A binder facing this glutaredoxin, from an unclassified member of the Actinomycetota, had to recognize a small surface on which aromatic and aliphatic side chains lay close to charges of both signs. Nonpolar groups favor burial, whereas charged groups give up their water only at a cost, and a nanobody had to accommodate both with a few short loops.

The target sequence was: MSSILFVTRAGCMLCAEARPLVETEAARRGHAFEVADIDRLDWQARWGDRVPVVLRDGVEVLSGRFTRRLIRRALR

The starting nanobody was: EVQLVESGGGLVQAGGSLRLSCAASGRISSSYVVGWFRQAPGKERTFVARILLMVDITYYADSVKGRFTISRDNAKNTVYLQMNSLKPEDTAIYYCAATPVSSISEEDYYWGQGTQVTVSS

Predicted starting complex, target first:
Amino acid sequence: MSSILFVTRAGCMLCAEARPLVETEAARRGHAFEVADIDRLDWQARWGDRVPVVLRDGVEVLSGRFTRRLIRRALR
Amino acid sequence: EVQLVESGGGLVQAGGSLRLSCAASGRISSSYVVGWFRQAPGKERTFVARILLMVDITYYADSVKGRFTISRDNAKNTVYLQMNSLKPEDTAIYYCAATPVSSISEEDYYWGQGTQVTVSS
Repeated sequence: MSSILFVTRAGCMLCAEARPLVETEAARRGHAFEVADIDRLDWQARWGDRVPVVLRDGVEVLSGRFTRRLIRRALR
Repeated sequence: EVQLVESGGGLVQAGGSLRLSCAASGRISSSYVVGWFRQAPGKERTFVARILLMVDITYYADSVKGRFTISRDNAKNTVYLQMNSLKPEDTAIYYCAATPVSSISEEDYYWGQGTQVTVSS
């Protein structure tokens, strides 16, 4: 249905906590789910201090710290 | 699976410009990264530029910053490399490559056949 991109980096504890919640909701809604590691792609300038970031079809819908309720709303 | 075809190479004088095209014959999702690499005779293939299709985020090798621009055409399944202020050291076979953004290794890339760029002094 939609494409979900979870933007992360190594050593990001908020990312580790958020990733399974976002991935589970994407699966429940039938969305595609992909992970981008900003350090492997050298995109630190765009997202370096803002991870985790969630994009839906190229639009940023979540960043930083977010709850399960916010995840469900963003991915409905 | 994806097939990539590069075009636009050729012979050009130093200081000149060329525009390379990378046309995909399969479906490329917006979560793909498309890049350009080049290989001079007797040298390793090296990175030139990449773009994440979902958001048009780009990244360039230091040797080409300010001279080369990677872009895409929203209406076509095509990525471009505009090469300006060309130098003899830019002479190489230029390869287009595509991979899902989640890919771990360059071995997971789909590669084109390459297009020759020759810059005469």

All structures and binding outcomes in this account came from computation, and none was measured in the laboratory. Residues are numbered sequentially along each chain, without an antibody numbering scheme. The starting nanobody, which served as the first working design, could not be placed on the target with confidence.

The first step put lysine in place of Arg50 in the binder's CDR2 and threonine in place of Val101 in CDR3. Due to this pair of changes, the interaction was predicted to be undermined. Lysine kept the charge but offered fewer hydrogen-bond donors, and threonine exchanged a methyl group for a hydroxyl. With no reliable complex before or after, neither change could be tied to a contact, and both were dropped.

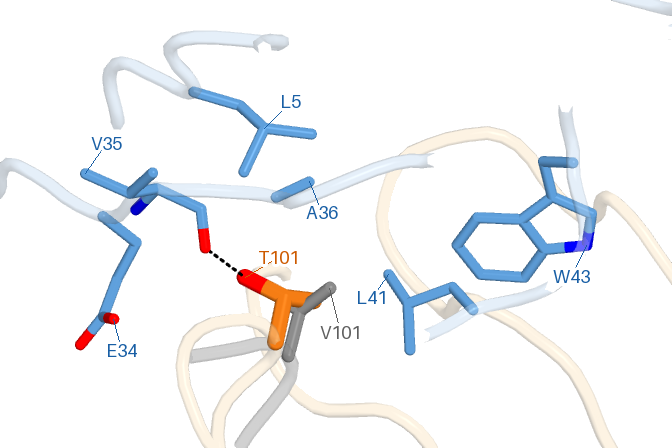
Threonine in place of Val101 is shown near the target's Glu34, Val35 and Ala36, with the old side chain gray, the new one orange and target residues blue. The close-ups each come from a single predicted structure, whose polar contacts are dashed; some don't hold up in repeat predictions, and the text doesn't count them.

With glutamate in place of Ser31 in CDR1, the modelled binder held the target less firmly. A small neutral side chain had become a longer, charged one, but the placement remained uncertain and no contact explained the decline. Serine stayed.

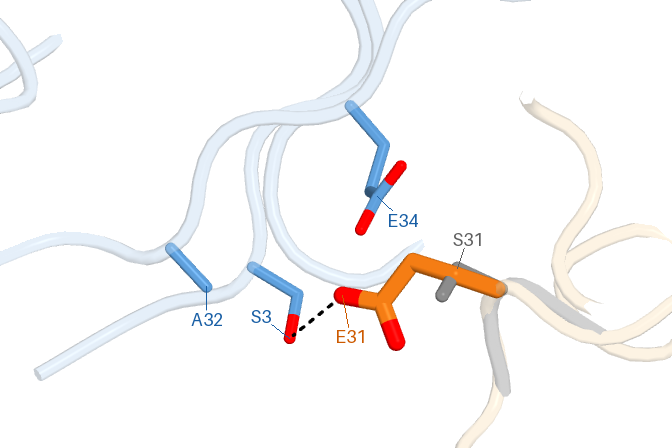
Glutamate in place of Ser31 is shown with the target's Ser3, Ala32 and Glu34.

The binder with leucine in place of Ile57 in CDR2 was expected to bind more avidly than the working design. A well-defined complex now appeared, with Leu57 resting against the target's helical residues Trp43, Arg46 and Trp47. Indole rings and the hydrocarbon stem of arginine make good partners for an aliphatic group. Since leucine and isoleucine are isomers, the advantage probably lay in shape, with the branch moved one carbon further from the backbone. The change was carried forward.

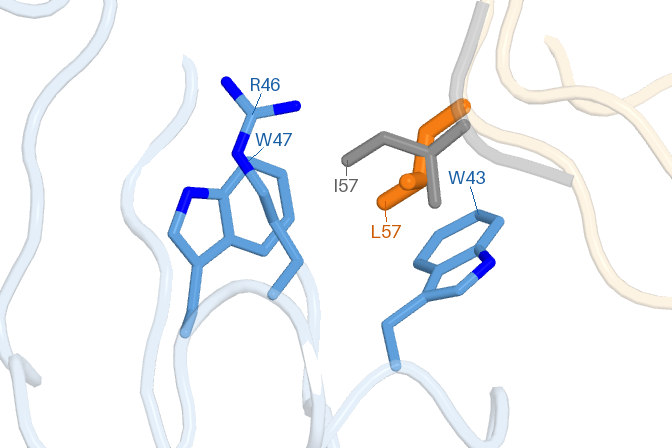
Leucine in place of Ile57 is shown with the target's Trp43, Arg46 and Trp47.

Due to alanine in place of Val55, also in CDR2, the computed interaction was weakened. Valine had lain against the target's Gly58, a loop residue whose lack of a side chain permits close approach to the backbone. With alanine, the complex was no longer well defined, perhaps because a lone methyl group could not fill that space. Valine was retained.

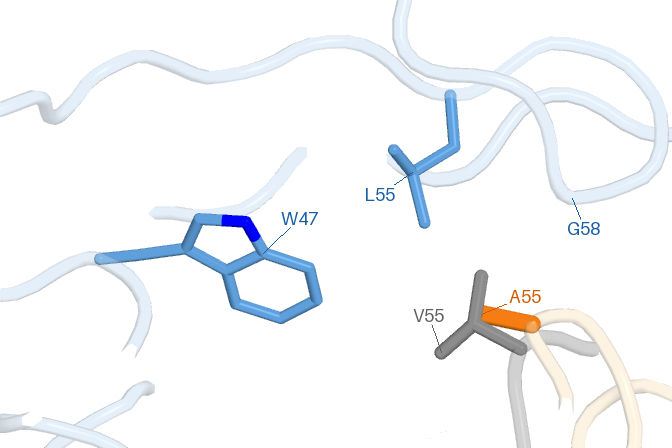
Alanine in place of the binder's Val55 is shown with the target's Trp47, Leu55 and Gly58.

With glycine in place of Ser102 in CDR3, the binder was predicted to hold the target about as firmly as before. Serine had formed a hydrogen bond to the target's Glu34, whereas glycine only grazed Glu34, Val35 and Arg40. Meanwhile, the binder's Arg50 gained contact with the target's Trp43. The hydrogen bond therefore seemed dispensable, as is common when water can serve as an alternative partner. The working design kept its serine.

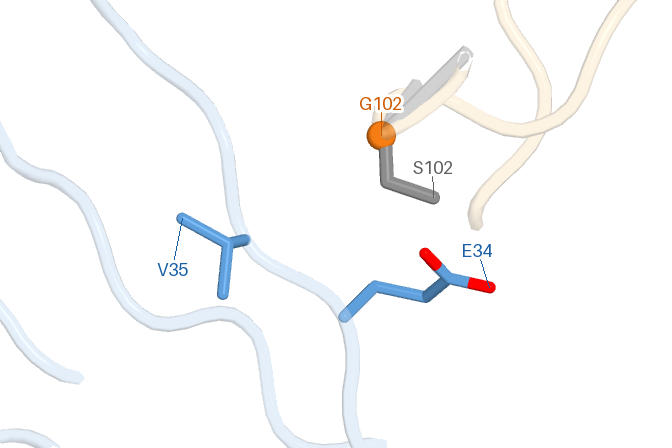
Glycine in place of Ser102 is shown with the target's Glu34 and Val35.

The binder with glutamine in place of Leu57 and phenylalanine in place of Thr58, both in CDR2, was expected to bind less avidly than the working design. Leucine had covered the target's Trp43, Arg46 and Trp47, while threonine had only brushed Trp43. The variant could not be positioned reliably. A polar amide may have suited the tryptophans poorly, or the new ring may have crowded the loop, and the paired changes left the question open. Neither was kept.

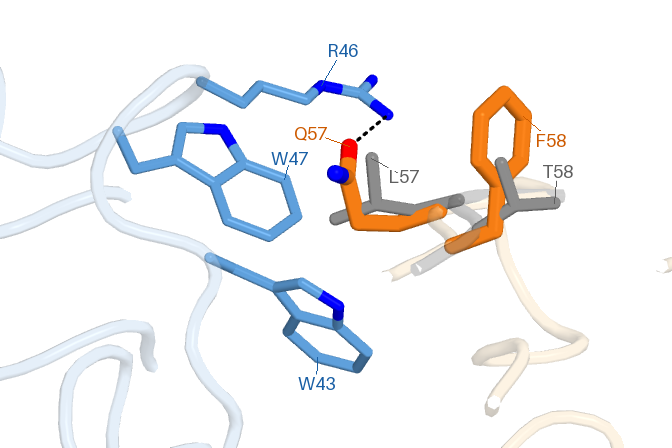
Glutamine in place of Leu57 and phenylalanine in place of Thr58 are shown with the target's Trp43, Arg46 and Trp47.

Due to tryptophan in place of Val33 in CDR1 and tyrosine in place of Arg50 in CDR2, the modelled interaction was severely undermined. Valine had made only slight contact with the target's Trp43. Arginine had leaned against the target's Leu41, hydrogen-bonded to its backbone and formed a salt bridge with Asp42. With the aromatic residues, no dependable complex remained. Lost polar contacts and added bulk were both plausible causes, and the pair was discarded.

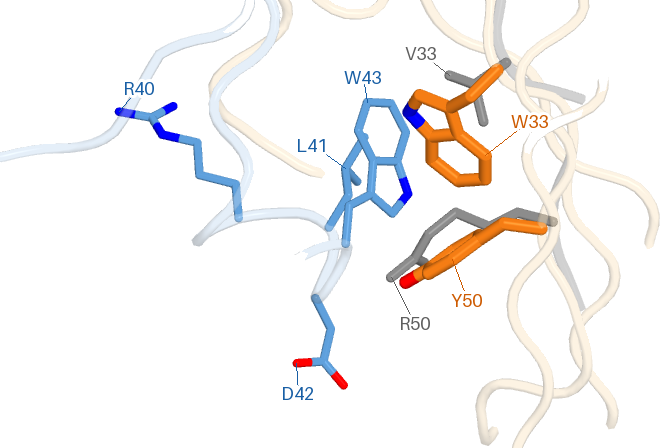
Tyrosine in place of Arg50 and tryptophan in place of Val33 are shown with the target's Arg40, Leu41, Asp42 and Trp43.

With leucine in place of Val55 in CDR2, the modelled binder held the target with much the same firmness. The longer side chain kept the contact with the target's Gly58 and also reached Trp47. The binder's Arg50 met the target's Trp43, Val101 met Glu34, and Ser102 formed a backbone-to-backbone hydrogen bond with Val35. However, the binder's Met54 lost touch with the target's Leu55. Gains and losses may have cancelled, and valine remained. Taken with the alanine result, this suggested that the position needed some nonpolar bulk but gained little from more.

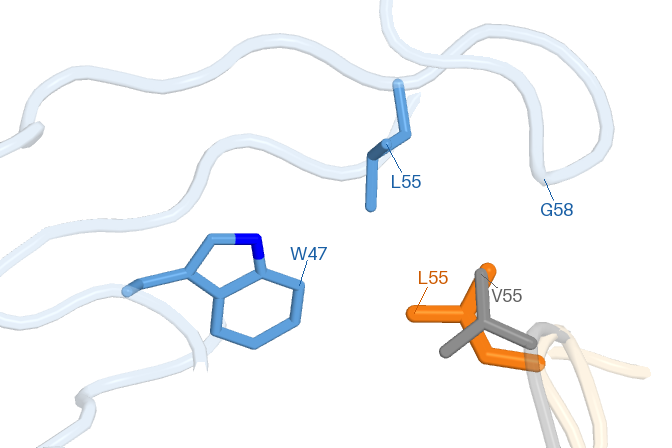
Leucine in place of the binder's Val55 is shown with the target's Trp47, Leu55 and Gly58.

The binder with glutamate in place of Val33 in CDR1 and arginine in place of Ser103 in CDR3 was expected to bind far less avidly than the working design. Valine had skimmed the target's Trp43, and the backbone of Ser103 had hydrogen-bonded to the target's Arg40. The variant had no trustworthy placement. A carboxylate beside an indole may have been costly to desolvate, and an arginine near Arg40 may have been repelled. These effects could not be separated, and both changes were dropped.

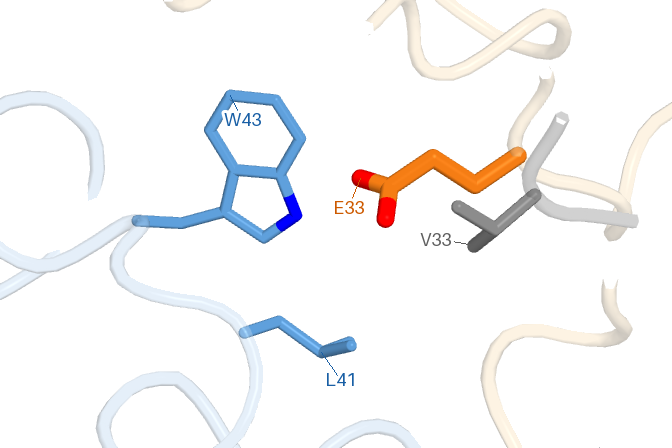
Glutamate in place of Val33 is shown with the target's Leu41 and Trp43.

Due to serine in place of Arg50 in CDR2, the predicted interaction was greatly weakened. The complex lost its definition, and this time a single change was responsible. Serine was presumably too short to reach the target's Leu41 and Asp42 as arginine had, although the result did not reveal which contact mattered most. Arginine stayed.

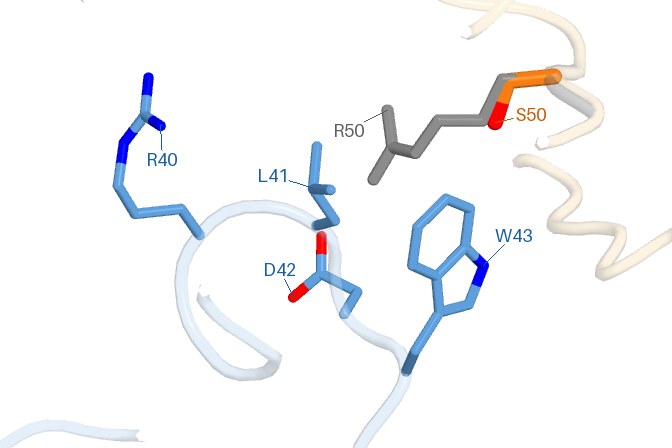
Serine in place of Arg50, laid onto the working design's pose, is shown with the target's Arg40, Leu41, Asp42 and Trp43.

With serine in place of Tyr59 in CDR2, the binder was predicted to hold the target much more firmly. Tyrosine had rested against the target's Asp42, whereas serine hydrogen-bonded to the backbone of Leu41 and lay against Trp43. The binder's Arg50 also gained contact with Trp43, and the backbone of Thr58 formed a hydrogen bond to that tryptophan. Asp42 exchanged its salt bridge with Arg50 for one with the binder's Lys65. Removing the ring apparently let CDR2 settle closer to the target, and the value of Arg50 seemed not to depend on its salt bridge. This variant became the working design.

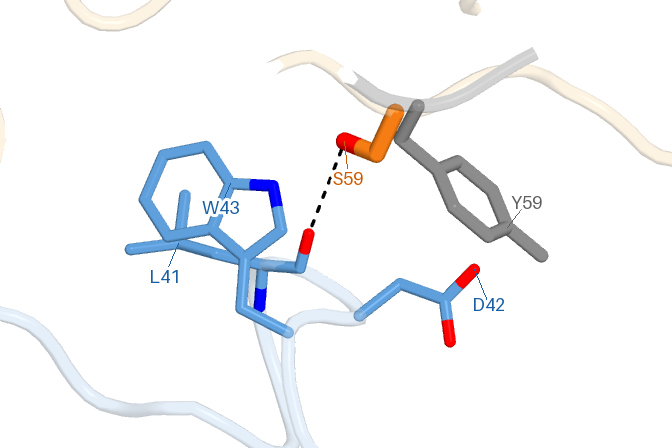
Serine in place of Tyr59 is shown with the target's Leu41, Asp42 and Trp43.

The binder with serine in place of Thr99 and glutamate in place of Ile104, both in CDR3, was expected to bind more avidly than the working design. Position 99 had no persistent target contact in either form, and glutamate lay against the target's Arg40 as isoleucine had. Opposite charges may have helped, but no salt bridge appeared between them. Elsewhere, the binder's Ser59 lost contact with Trp43 and Lys65 lost its salt bridge with Asp42. The contacts thus left the gain unexplained, and neither change could be credited alone. Both were carried forward.

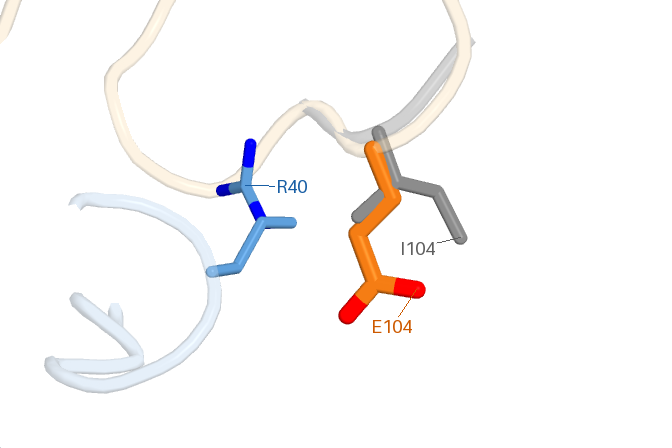
Glutamate in place of Ile104 is shown with the target's Arg40.

Due to isoleucine in place of Leu52 in CDR2, the computed interaction was sharply undermined. Leucine had fitted against the target's Trp43, but its isomer gave no reliable complex. As at position 57, branching next to the backbone seemed to spoil the fit to the indole or the shape of the loop. Leucine was retained.

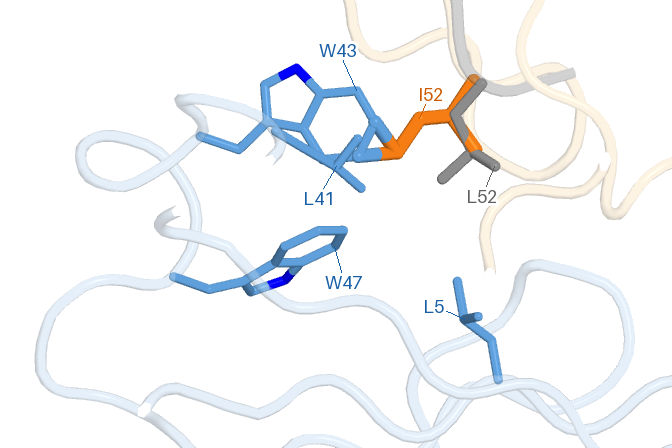
Isoleucine in place of Leu52 is shown with the target's Leu5, Leu41, Trp43 and Trp47.

With aspartate in place of Met54 in CDR2, the modelled binder held the target far less firmly. Methionine had nestled against the target's strand residues Leu5 and Leu55 and against Gly58. Aspartate gave up that packing for a hydrogen bond to the backbone of Gly58, probably poor compensation for bringing a charge to a nonpolar patch. The change was not adopted.

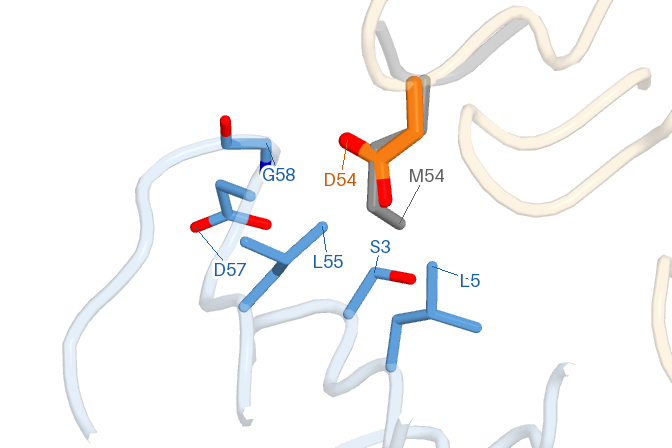
Aspartate in place of Met54 is shown with the target's Ser3, Leu5, Leu55, Asp57 and Gly58.

The binder with alanine in place of Ser103 in CDR3 was expected to bind about as avidly as the working design. The hydrogen bond to the target's Arg40 came from the binder's backbone and so survived the loss of the hydroxyl. The binder's Ser59 gained contact with the target's Asp42, without evident benefit. Serine stayed.

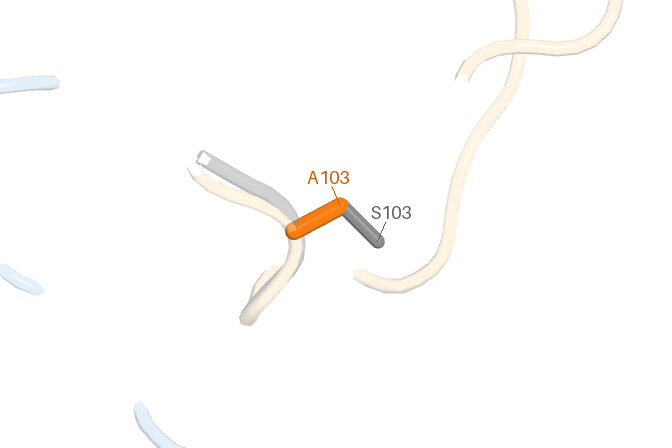
Alanine in place of Ser103 is shown with no target residue close enough to be drawn.

Due to leucine in place of Met54 in CDR2, the predicted interaction was greatly weakened. Leucine still touched the target's Leu5 and Gly58 but missed Leu55. That contact had been lost without penalty when position 55 was enlarged, so its absence was an incomplete explanation. Since aspartate had also fared poorly, the site seemed to favor methionine's long, flexible, unbranched chain, beyond nonpolar character alone. Methionine was kept.

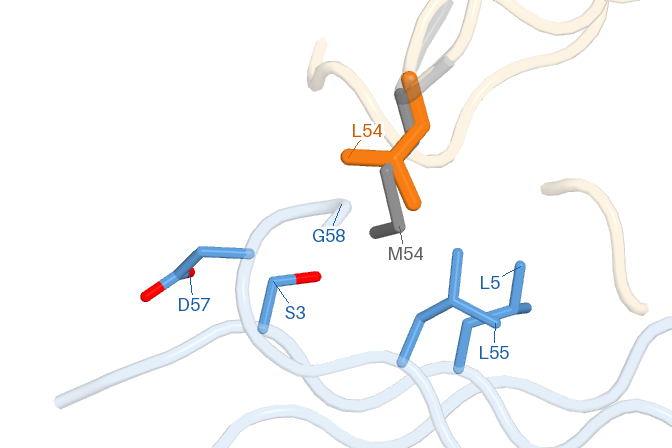
Leucine in place of Met54 is shown with the target's Ser3, Leu5, Leu55, Asp57 and Gly58.

The best design overall carried Leu57, Ser59, Ser99 and Glu104. It had a confidently modelled interface and was predicted to bind far better than the starting nanobody.

Its sequence was: EVQLVESGGGLVQAGGSLRLSCAASGRISSSYVVGWFRQAPGKERTFVARILLMVDLTSYADSVKGRFTISRDNAKNTVYLQMNSLKPEDTAIYYCAASPVSSESEEDYYWGQGTQVTVSS

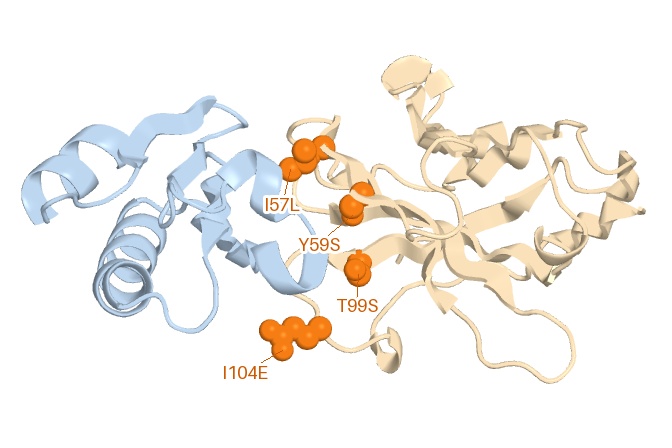
The whole final complex is shown with the target pale blue, the binder pale orange and the side chains that differ from the start as orange spheres.

The predictions favored a binder whose CDR2 carried the interface with closely fitted nonpolar side chains. They preferred leucine at 52 and 57 against the target's Trp43, with the latter extending to Arg46 and Trp47. They called for methionine at 54 against the target's Leu5, Leu55 and Gly58, and valine or leucine at 55 over Gly58. Arginine at 50 and a small serine at 59 were the favored partners for the backbone of the target's Leu41. CDR3 met the target's Arg40 through backbone hydrogen bonds from positions 101 and 103, tolerated smaller residues at 102 and 103, and did better with Ser99 and Glu104 as a pair.

The predictions disfavored isoleucine at 52 or 57, aspartate or leucine at 54, a much shorter side chain at 50 or 55, and tyrosine at 59. Bulky or charged residues at 33 were also suspect, though they were tried only alongside other changes. Overall, the modelled site rewarded exact nonpolar shape and access to the target's backbone more clearly than it rewarded salt bridges.